# Reading an Antibody Interface on UPF0235 Protein MNODULE_06625

Two tryptophans, one residue apart on the same strand, give this site its character. In the starting pose the antibody's heavy chain covered one and its light chain covered the other, with positive and negative side chains scattered all around. The target was the UPF0235 protein MNODULE_06625, from Nitrospirota. The binder was an antibody Fv, a heavy and a light variable domain.

Every structure and every binding outcome in these notes was computed; none was measured.

Target sequence: MESPFRPYKSGALLHLRVTPNASRDSIEGCVMGMLRLKLRAIPAEGTANAACIRYLSKLFSLPKSRLEIVRGEKFREKWIWFKEVDQSVLNQQLDKILQAAE

Starting binder, heavy and light chains: VH: QVQLQQSGGGSVKPGGSLKLSCSASGFSITSYIMSWVRQTPEKRLEWVASMISQSSAFYPDTVKGRFTISRDTVKNIVYLQMSSLRSEDTAMYYCVRNGNNDDYWGQGTTVTVSS VL: DVLLTQTPLSLPVSLGEQASISCRSSQSLLGSSGNSYLEWYLQKPGQSPKLLIYKASNRASGVPDRFSGSGSGTDFTLKISRVEAEDLGIYYCFQYRDFPETFGGGTKLEIK

Structure prediction before any mutation:
């Protein structure tokens, strides 16, 4: 199964799709190298992005300053740079996160 | 050992098409961002395509709609399909594996678009 | 798109002299962490480009300490303290702060 993380600069690039205005924040799995999230946040400009960064920061236990949206700021499909962390570490964390959500 | 071996260049008239190939060895192309960068005769460098994941490819506006990056995961080959070629597309095209401050570049393939 | 302007376009030097190359960005390259997302590449004759500096000031693996990068935000400098023959070629700055990622126009370092 293709990981949603790729090595990128001093970290990794995450490909994800966000469904806003959900009943709760949740991780919905990975399909074809894309992580799927649901967020409570409304689809107002900036609000969903801030919620996305907060949720990912919490999930991966990284400060928000280590995460940056590099493309897709105005779209549901986003690419987020996880700075100063190896893709292998993120893959291991993701596996645990997905197992815990079951 | 990481190697990127390119092929498929040549000369074509404006409006024509070419398909460039980049054969990778020493790693799986599905584990990395694979990109194409071109260098014009004036030695200007321009990024022209990236395949970030199976479901994700990006292009600058200068080539969007005309260029398509693709891959054969069995043969471990990255392709750049170029169509509606213009004289300004004349360049040396490099295949690049992006990584953590350790990018690898192929040897380059020349594309010439002229009447 | 972010425009990177390099100066000079050509820099003739004598071996053993210091060289200094400037890169100016049309918008700030600062990220949320305070790093500037600018790289320097060297393309030696007949070769593909190779990374020298990342995040404005960090030397890539195997790069000699005579290379140093400095600057933040919009103004950046690459210095070579003592130019050697293997340093000749074209130097490019490159930004990865905003998509699309873009290169500077290049600076050719050549012998006087």
């Amino acid at each position: 199964m293709e990981s949603p993380f790729r090595p990128y600069k001093s970290g990794a690039l995450l490909h994800l799709r966000v469904t806003p205005n959900a009943s709760r924040d949740s991780i919905e799995g990975c399909v074809m190298g894309m992580l799927r999230l649901k967020l409570r946040a409304i689809p107002a400009e900036g609000t969903a992005n801030a919620a996305c960064i907060r949720y990912l920061s919490k999930l991966f236990s990284l400060p928000k300053s280590r995460l940056e949206i590099v493309r897709g700021e105005k779209f549901r499909e986003k690419w987020i740079w996880f700075k100063e962390v190896d893709q292998s570490v993120l893959n291991q964390q993701l596996d645990k996160i997905l197992q815990a959500a079951e | 050992q990481v190697q990127l071996q390119q092929s498929g260049g040549g000369s074509v008239k404006p409006g024509g098409s070419l398909k460039l190939s980049c054969s990778a060895s020493g790693f799986s192309i599905t584990s990395y961002i694979m990109s194409w960068v071109r260098q014009t005769p004036e030695k200007r460098l321009e990024w022209v395509a990236s395949m970030i994941s199976q479901s994700s490819a990006f292009y600058p506006d200068t080539v969007k709609g005309r260029f398509t990056i693709s891959r054969d995961t069995v043969k471990n080959i990255v392709y750049l399909q170029m169509s509606s070629l213009r004289s300004e597309d004349t360049a040396m095209y490099y295949c690049v594996r992006n990584g953590n401050n350790d990018d690898y570049w192929g040897q380059g393939t020349t594309v010439t678009v002229s009447s | 798109d972010v425009l990177l302007t390099q100066t000079p376009l050509s820099l003739p030097v004598s071996l053993g002299e210091q060289a200094s190359i400037s890169c100016r960005s049309s918008q700030s390259l600062l990220g949320s962490s305070g790093n500037s997302y600018l790289e320097w590449y060297l393309q030696k004759p007949g070769q593909s480009p190779k990374l020298l500096i990342y995040k404005a000031s960090n030397r890539a693996s195997g790069v000699p300490d005579r290379f140093s990068g400095s600057g933040s935000g919009t103004d950046f400098t690459l210095k070579i303290s003592r130019v050697e023959a293997e340093d000749l070629g074209i130097y490019y700055c490159f930004q990865y702060r905003d998509f699309p990622e873009t290169f500077g126009g290049g600076t050719k370092l050549e012998i006087k």

Residues were numbered sequentially along each chain, not by an antibody scheme. The tryptophans were target Trp79, which met heavy Ile52, Ser56 and Phe58, and target Trp81, which met light Tyr37 and Tyr96. Nearby, target Lys9 paired with light Glu39, target Glu68 with light Arg97, and target Glu84 with light Lys55. Each trial changed the best design so far, called the baseline.

## Trial 1: heavy Thr30, Ser53 and Asn100

The edits were glutamine in place of heavy Thr30, tyrosine in place of heavy Ser53 and histidine in place of heavy Asn100. Thr30 had offered a backbone hydrogen bond to target Arg6, Ser53 a hydrogen bond to target His15, and Asn100 had rested against target Lys9.

With all three edits installed, the antibody was predicted to prove a far inferior binder, and the baseline stood. The model settled on no trustworthy pose, so no new contacts could be read. The larger side chains may have crowded the surface, but the blame cannot be divided.

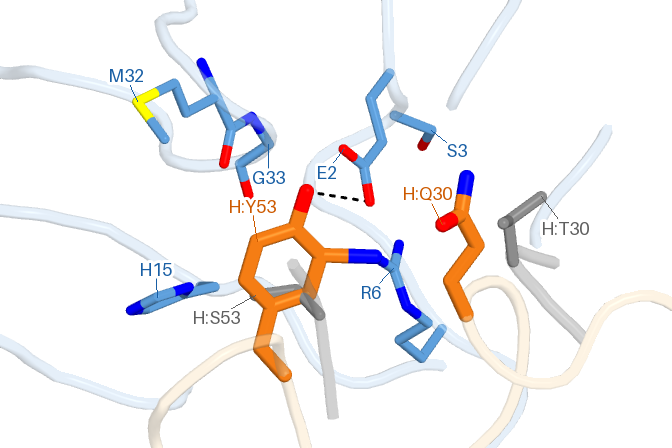
Close-up of tyrosine in place of heavy Ser53 and glutamine in place of heavy Thr30, near target Arg6, His15 and Met32; old side chains are gray, new ones orange and target residues blue. The close-ups each come from a single predicted structure, whose polar contacts are dashed; the description keeps to bonds found in a majority of the models.

## Trial 2: heavy Ser53 and Asp103, light Phe99

Alanine replaced heavy Ser53, tyrosine replaced heavy Asp103, and tyrosine replaced light Phe99. Ser53 had hydrogen-bonded to target His15, Asp103 had made only slight contact with target Lys9, and Phe99 had lain against target Arg71.

As long as these edits were included, the binder was predicted to underperform the baseline, which was kept. Ala53 now touched target Trp79, Tyr103 gained little, and Tyr99 held no steady contact. One likely factor was the hydrogen bond to His15, which alanine's side chain cannot make, though three edits were mixed here.

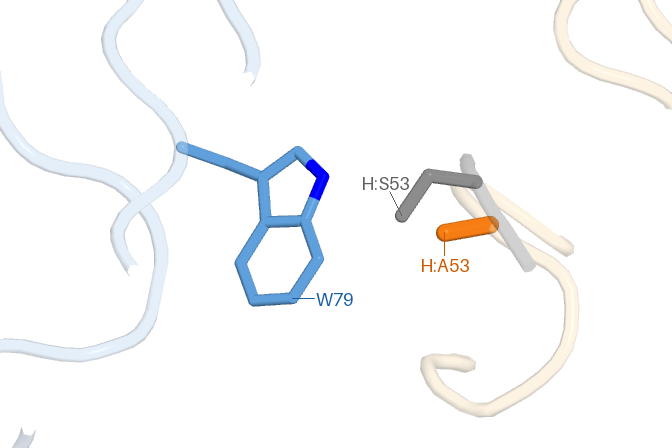
Close-up of alanine in place of heavy Ser53, with the old binder laid onto the new pose, beside target Trp79.

## Trial 3: heavy Ser56 and Gly99

The edits were glycine in place of heavy Ser56 and isoleucine in place of heavy Gly99. Ser56 had hydrogen-bonded to target Trp79 and packed against it. Gly99 had joined target Lys9 backbone to backbone.

When the pair was introduced into the baseline, binding to the target was predicted to be severely weakened, so neither edit was carried forward. Gly56 kept only faint contact with target His15 and Trp79, and Ile99 lost its backbone bond to Lys9. Glycine has no side chain to offer a tryptophan, which probably contributed, but the two losses came together.

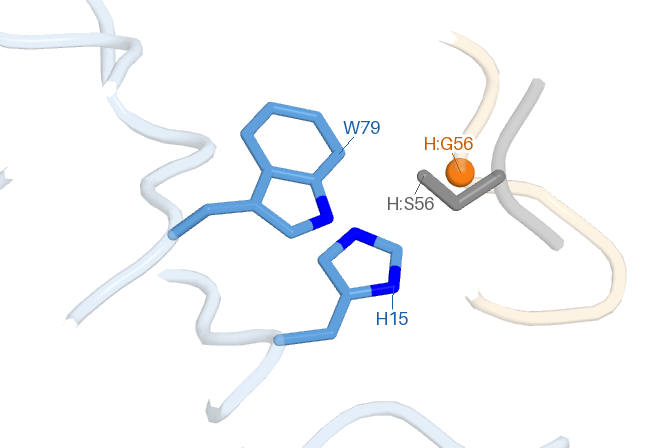
Close-up of glycine in place of heavy Ser56, near target His15 and Trp79.

## Trial 4: heavy Asn100

A single edit put serine in place of heavy Asn100, which had packed against target Lys9.

For this variant, the expected binding was about on par with the baseline's, and the baseline stayed as it was. Ser100 made backbone hydrogen bonds to target Ser10, while heavy Ile33 let go of target Leu13. Gains and losses may simply have balanced.

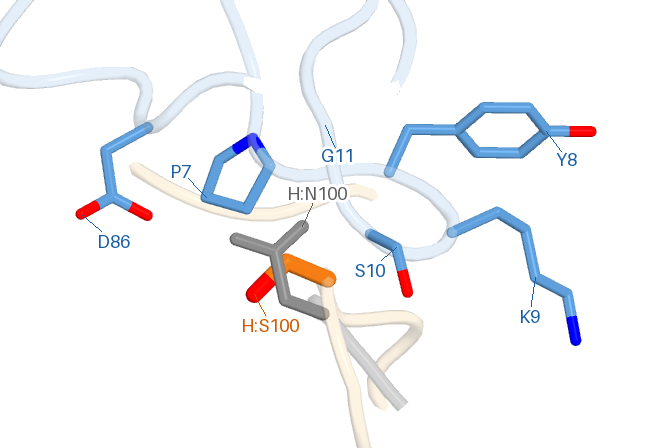
Close-up of serine in place of heavy Asn100, near target Pro7, Lys9 and Ser10.

## Trial 5: heavy Ile52, light Tyr96 and Arg97

Valine replaced heavy Ile52, leucine replaced light Tyr96 and tryptophan replaced light Arg97. Ile52 had packed on target Leu13 and Trp79, with a backbone hydrogen bond to Arg6. Tyr96 had covered target Lys9 and Trp81, and Arg97 had formed a salt bridge with target Glu68.

With these edits engineered in, the target was predicted to find the antibody a much looser partner; the baseline was unchanged. No reliable pose emerged. Tryptophan carries no charge to pair with Glu68, one plausible cost among three edits.

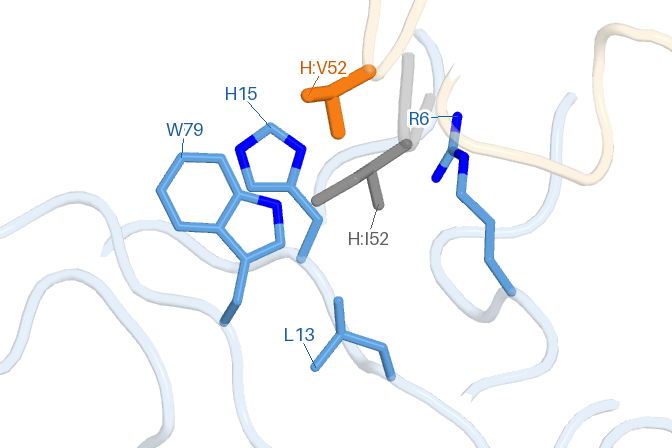
Close-up of valine in place of heavy Ile52, near target Arg6, Leu13, His15 and Trp79.

## Trial 6: heavy Gly99, light Phe94 and Tyr96

The edits were methionine in place of heavy Gly99, aspartate in place of light Phe94 and histidine in place of light Tyr96. Gly99 had held its backbone bond to target Lys9, Phe94 had only grazed that lysine, and Tyr96 had packed on Lys9 and Trp81.

For the triple variant, predicted affinity decreased greatly relative to the baseline, which was retained. The pose was again too uncertain to interpret, and the contacts do not say which edit did the harm.

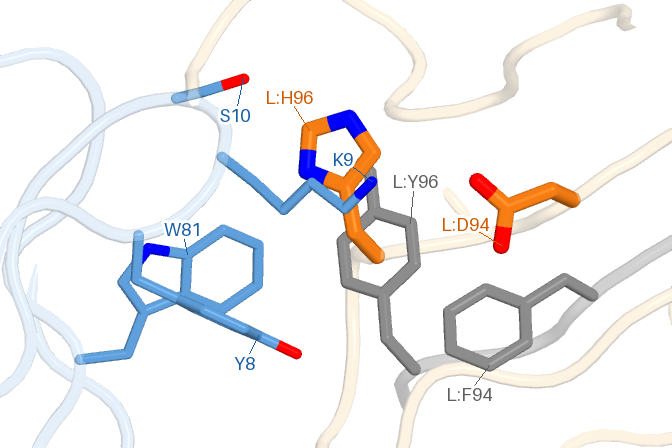
Close-up of histidine in place of light Tyr96 and aspartate in place of light Phe94, near target Tyr8, Lys9, Ser10 and Trp81.

## Trial 7: light Tyr37

Glutamate replaced light Tyr37, which had packed on target Trp81 and Lys83 and hydrogen-bonded to that lysine.

With glutamate installed, the antibody was predicted to prove a superior binder, and the edit joined the baseline. Glu37 still packed on Trp81 and now formed a salt bridge with Lys83, although it also sat near the like-charged target Glu68. Pairing opposite charges at Lys83 was the probable benefit, and it came without giving up the tryptophan.

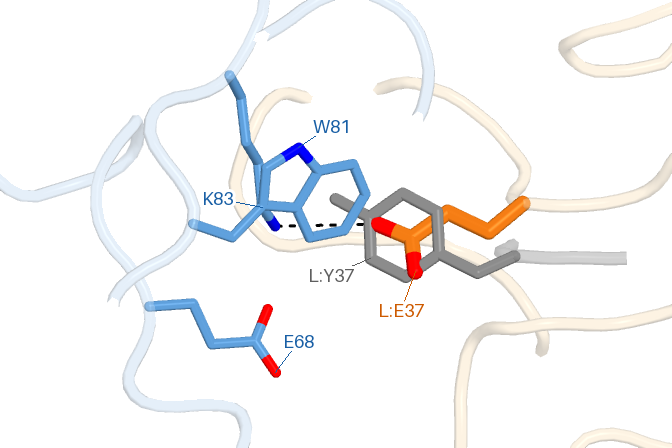
Close-up of glutamate in place of light Tyr37, near target Glu68, Trp81 and Lys83.

## Trial 8: light Tyr96 and Arg97

Glutamate replaced light Tyr96 and methionine replaced light Arg97. Tyr96 had packed on target Lys9 and Trp81; Arg97 had bridged to target Glu68, with target Lys83 close by.

As long as both edits were included, the binder was predicted to fall far behind the baseline, which was kept. Glu96 retained only a backbone hydrogen bond to Lys9, and Met97 found no steady contact. Heavy Gly99 also lost its backbone bond to Lys9. Losing both the aromatic cover and the salt bridge likely hurt, in unknown proportions.

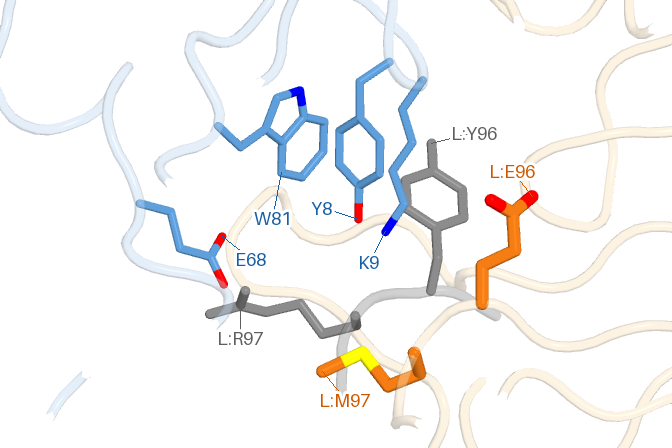
Close-up of glutamate in place of light Tyr96 and methionine in place of light Arg97, near target Lys9, Glu68 and Trp81.

## Trial 9: light Tyr96

This trial isolated the position: valine in place of light Tyr96, which had packed on target Lys9 and Trp81.

When valine was introduced into the baseline, binding to the target was predicted to be badly weakened, and the edit was dropped. Val96 still touched Lys9 but no longer reached Trp81. The likely reason is that the small aliphatic side chain could not replace the tyrosine's broad aromatic surface.

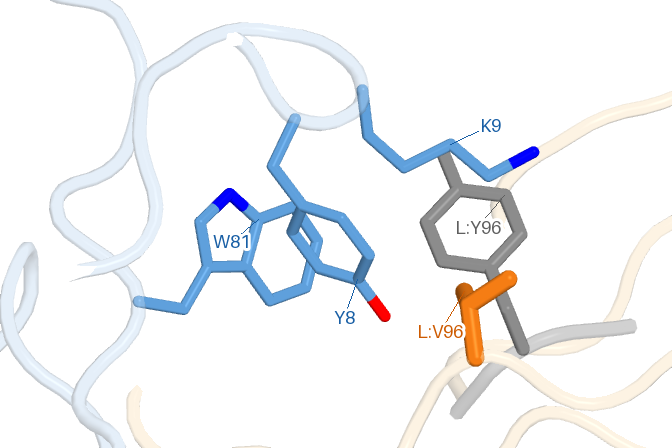
Close-up of valine in place of light Tyr96, near target Tyr8, Lys9 and Trp81.

## Trial 10: heavy Ser56 and light Glu37

The edits were phenylalanine in place of heavy Ser56 and tryptophan in place of light Glu37. Ser56 had hydrogen-bonded to and packed on target Trp79. Glu37 had packed on target Trp81 and bridged to target Lys83.

For this double variant, binding was expected to be far weaker than the baseline's, so the baseline held. Phe56 packed on target Glu77 and Trp79, and Trp37 on Trp81 and Lys83. More aromatic contact did not help overall; the lost hydrogen bond and salt bridge may explain why.

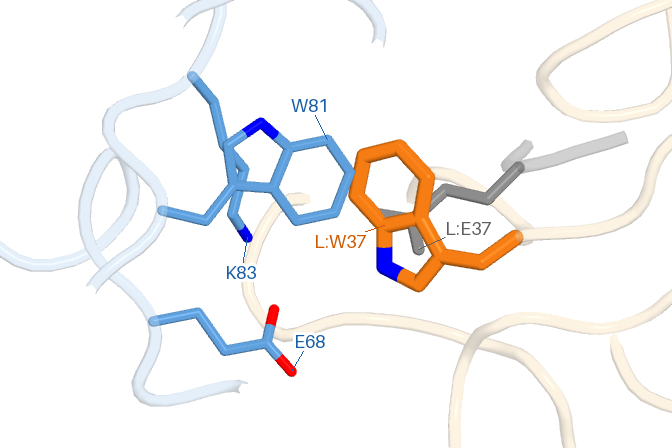
Close-up of tryptophan in place of light Glu37, near target Glu68, Trp81 and Lys83.

## Trial 11: light Glu39

Tyrosine replaced light Glu39, which had formed a salt bridge with target Lys9.

With this edit engineered in, the target was predicted to find the antibody a far looser partner, and the baseline remained. Tyr39 made no steady contact, and heavy Gly99 lost its backbone bond to the same lysine. The simplest inference is that Lys9 needed the negative charge that tyrosine lacks.

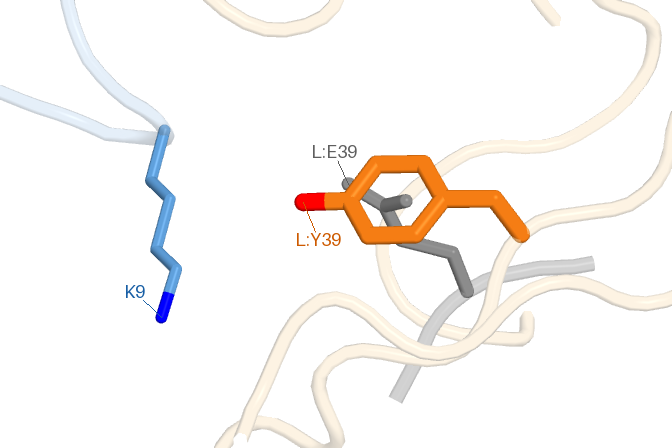
Close-up of tyrosine in place of light Glu39, near target Lys9.

## Trial 12: heavy Ser31 and Asn100, light Ser33

Proline replaced heavy Ser31, serine replaced heavy Asn100 and arginine replaced light Ser33. Ser31 had lightly touched target Arg6 and Pro7, Asn100 had packed on target Pro7, and Ser33 had skirted target Ser65, Arg66, Lys83 and Glu84.

For the triple variant, predicted affinity roughly matched the baseline's, so nothing was carried forward. Ser100 hydrogen-bonded with target Lys9 and Ser10. Arg33 gained a salt bridge with Glu84 but sat near the like-charged Arg66, while heavy Thr30 lost its backbone bond to Arg6. These opposing changes may have cancelled.

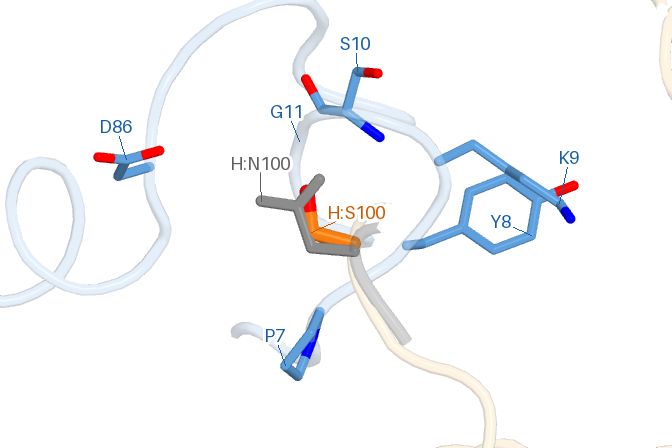
Close-up of serine in place of heavy Asn100, near target Pro7, Lys9 and Ser10.

## Trial 13: heavy Ile52 and Asn100

The edits were leucine in place of heavy Ile52 and serine in place of heavy Asn100. Ile52 had packed on target Leu13 and Trp79, and Asn100 on target Pro7.

With both edits installed, the antibody was predicted to prove a superior binder, and both entered the baseline. Leu52 kept the same two partners, while Ser100 formed backbone hydrogen bonds with target Lys9 and Ser10 and a side-chain one to Ser10's backbone. The added polar contacts may have helped, but the contributions were not separated.

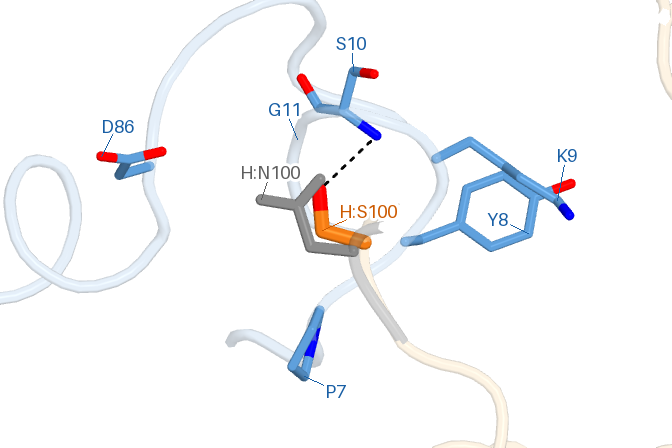
Close-up of serine in place of heavy Asn100, near target Pro7, Tyr8, Lys9 and Ser10.

## Trial 14: heavy Ser31 and Ser56

Arginine replaced heavy Ser31, and glutamine replaced heavy Ser56. Ser31 had brushed target Arg6 and Pro7; Ser56 had hydrogen-bonded to and packed on target Trp79.

As long as the pair was included, the binder was predicted to track the baseline closely, and the baseline was not updated. Arg31 bridged to target Glu2 and hydrogen-bonded to the backbone of Ser3 and Phe5, but lay near Arg6. Gln56 kept the bond to Trp79, while heavy Leu52 lost Leu13. Attraction to Glu2 may have been offset by repulsion from Arg6.

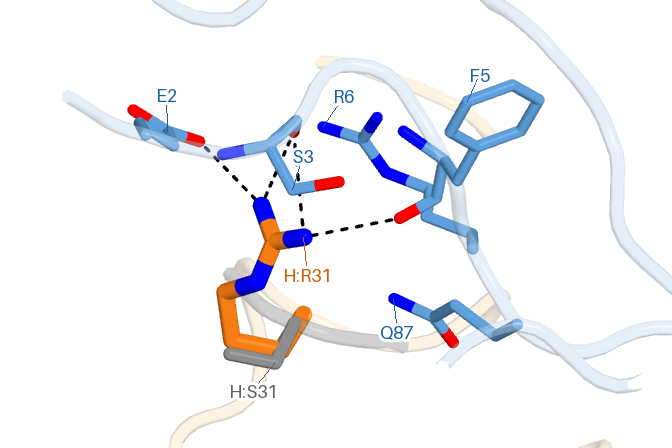
Close-up of arginine in place of heavy Ser31, near target Glu2, Ser3, Phe5 and Arg6.

## Trial 15: heavy Ala57, Phe58 and Asn98

Isoleucine replaced both heavy Ala57 and heavy Phe58, and valine replaced heavy Asn98. Ala57 had no steady contact, Phe58 had packed on target Arg71, and Asn98 had just touched target Pro7.

When the three were introduced into the baseline, binding to the target was predicted to be improved, and all were carried forward. Ile58 still packed on Arg71, Ile57 touched it lightly, and Val98 packed on target Tyr8. That new nonpolar contact is a plausible contributor, not a proven one.

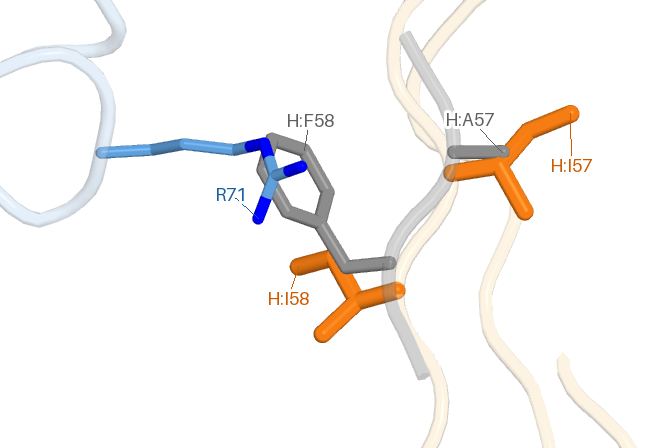
Close-up of isoleucine in place of heavy Phe58 and heavy Ala57, near target Arg71.

## Trial 16: heavy Gly99 and light Tyr96

Tyrosine replaced heavy Gly99 and aspartate replaced light Tyr96. Gly99 had its backbone bond to target Lys9, and Tyr96 had packed on Lys9 and target Trp81.

For this variant, binding was expected to be far weaker than the baseline's, which stayed in place. No dependable pose was found. Aspartate is small and not aromatic, so lost cover over Trp81 is a reasonable suspicion.

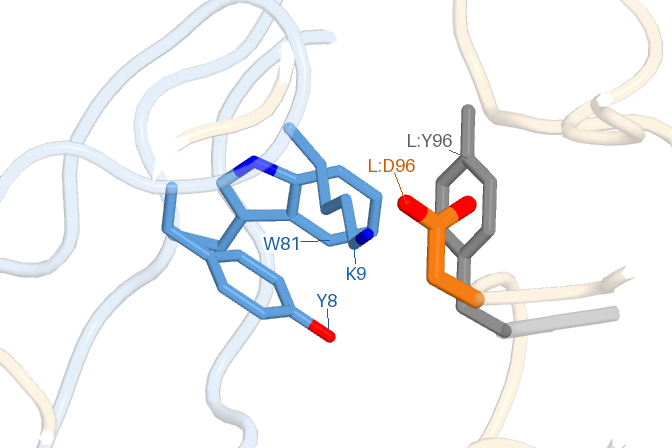
Close-up of aspartate in place of light Tyr96, with the variant laid onto the earlier design's pose, near target Tyr8, Lys9 and Trp81.

## Trial 17: heavy Ser55

Threonine replaced heavy Ser55, which had hydrogen-bonded to target Glu77.

With threonine engineered in, the target was predicted to find the antibody a nearly unchanged partner, and serine was kept. Thr55 only grazed Glu77, so that hydrogen bond probably contributed little.

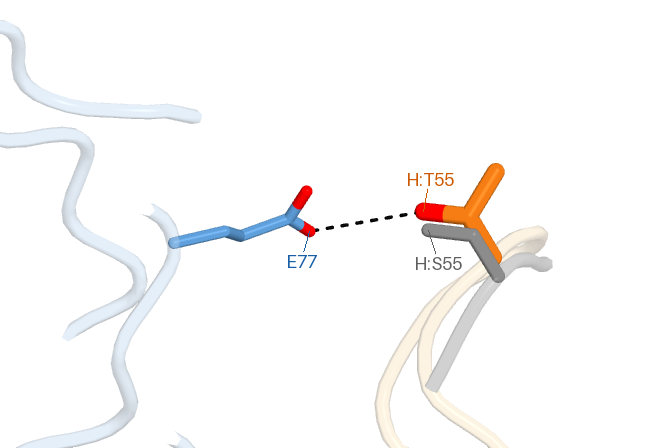
Close-up of threonine in place of heavy Ser55, near target Glu77.

## Trial 18: heavy Ser55 and Ser100, light Tyr96

The edits were tyrosine in place of heavy Ser55, leucine in place of heavy Ser100 and glycine in place of light Tyr96. Ser55 had hydrogen-bonded to target Glu77, Ser100 had bonded with target Lys9 and Ser10, and Tyr96 had packed on Lys9 and target Trp81.

For the triple variant, predicted affinity decreased greatly relative to the baseline, which stood. Tyr55 moved to target Met32, Leu100 packed on Pro7 and Lys9 but lost its bonds to Ser10, and Gly96 kept only a backbone bond to Lys9. Removing the light-chain aromatic ring probably mattered, given the valine result.

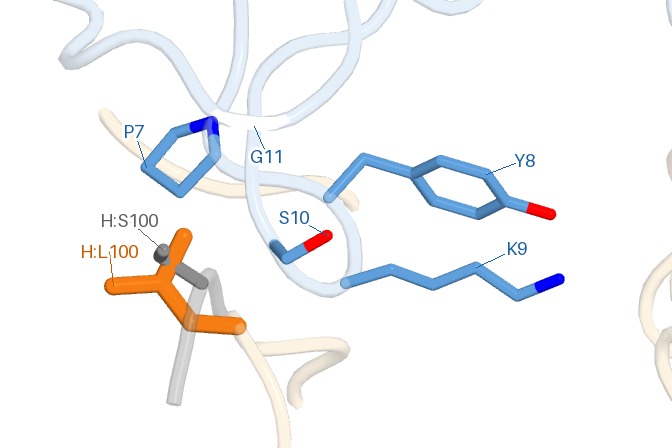
Close-up of leucine in place of heavy Ser100, near target Pro7, Lys9 and Ser10.

## The final design

The overall best was the design from trial 15. It differed from the start by glutamate at light 37 and, on the heavy chain, leucine at 52, isoleucine at 57 and 58, valine at 98 and serine at 100. It was predicted to bind far better than the starting antibody.

Final binder, heavy and light chains: VH: QVQLQQSGGGSVKPGGSLKLSCSASGFSITSYIMSWVRQTPEKRLEWVASMLSQSSIIYPDTVKGRFTISRDTVKNIVYLQMSSLRSEDTAMYYCVRVGSNDDYWGQGTTVTVSS VL: DVLLTQTPLSLPVSLGEQASISCRSSQSLLGSSGNSELEWYLQKPGQSPKLLIYKASNRASGVPDRFSGSGSGTDFTLKISRVEAEDLGIYYCFQYRDFPETFGGGTKLEIK

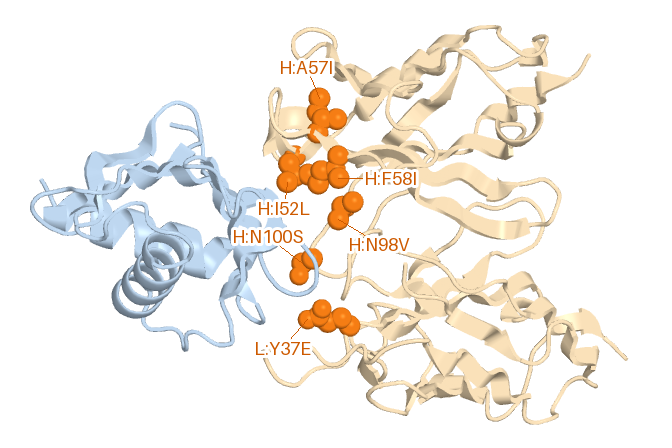
The whole final complex, with the target in pale blue, the binder in pale orange and the side chains that differ from the start as orange spheres.

## What this target wants from a binder

The predictions favored, most clearly, three light-chain positions. Position 96 wanted tyrosine over target Lys9 and Trp81: valine alone was costly, and every other replacement failed in company. Position 39 wanted a negative charge for Lys9. Position 37 favored glutamate, which paired with Lys83 while still touching Trp81. Arginine at light 97, facing Glu68, also looked worth keeping, though it was never tested alone.

On the heavy chain, glycine at 99 appeared valuable for its backbone bond to Lys9; all three bulkier replacements did badly, always alongside other edits. Position 100 tolerated serine, which bonded with Ser10, whereas histidine and leucine appeared only in failing combinations. A medium-sized nonpolar residue suited position 52, against Leu13 and Trp79, and isoleucine at 58 and valine at 98 belonged to a successful set. Position 56 favored a small or polar side chain that could hydrogen-bond to Trp79. Positions 31 and 55 accepted some changes with little predicted effect.

The predictions advised against stripping the aromatic cover from Trp81, removing the charge partner of Lys9, or trading a working polar contact for sheer bulk. A new salt bridge was no guarantee either: those gained at heavy 31 and light 33 came with like charges nearby and no predicted overall gain.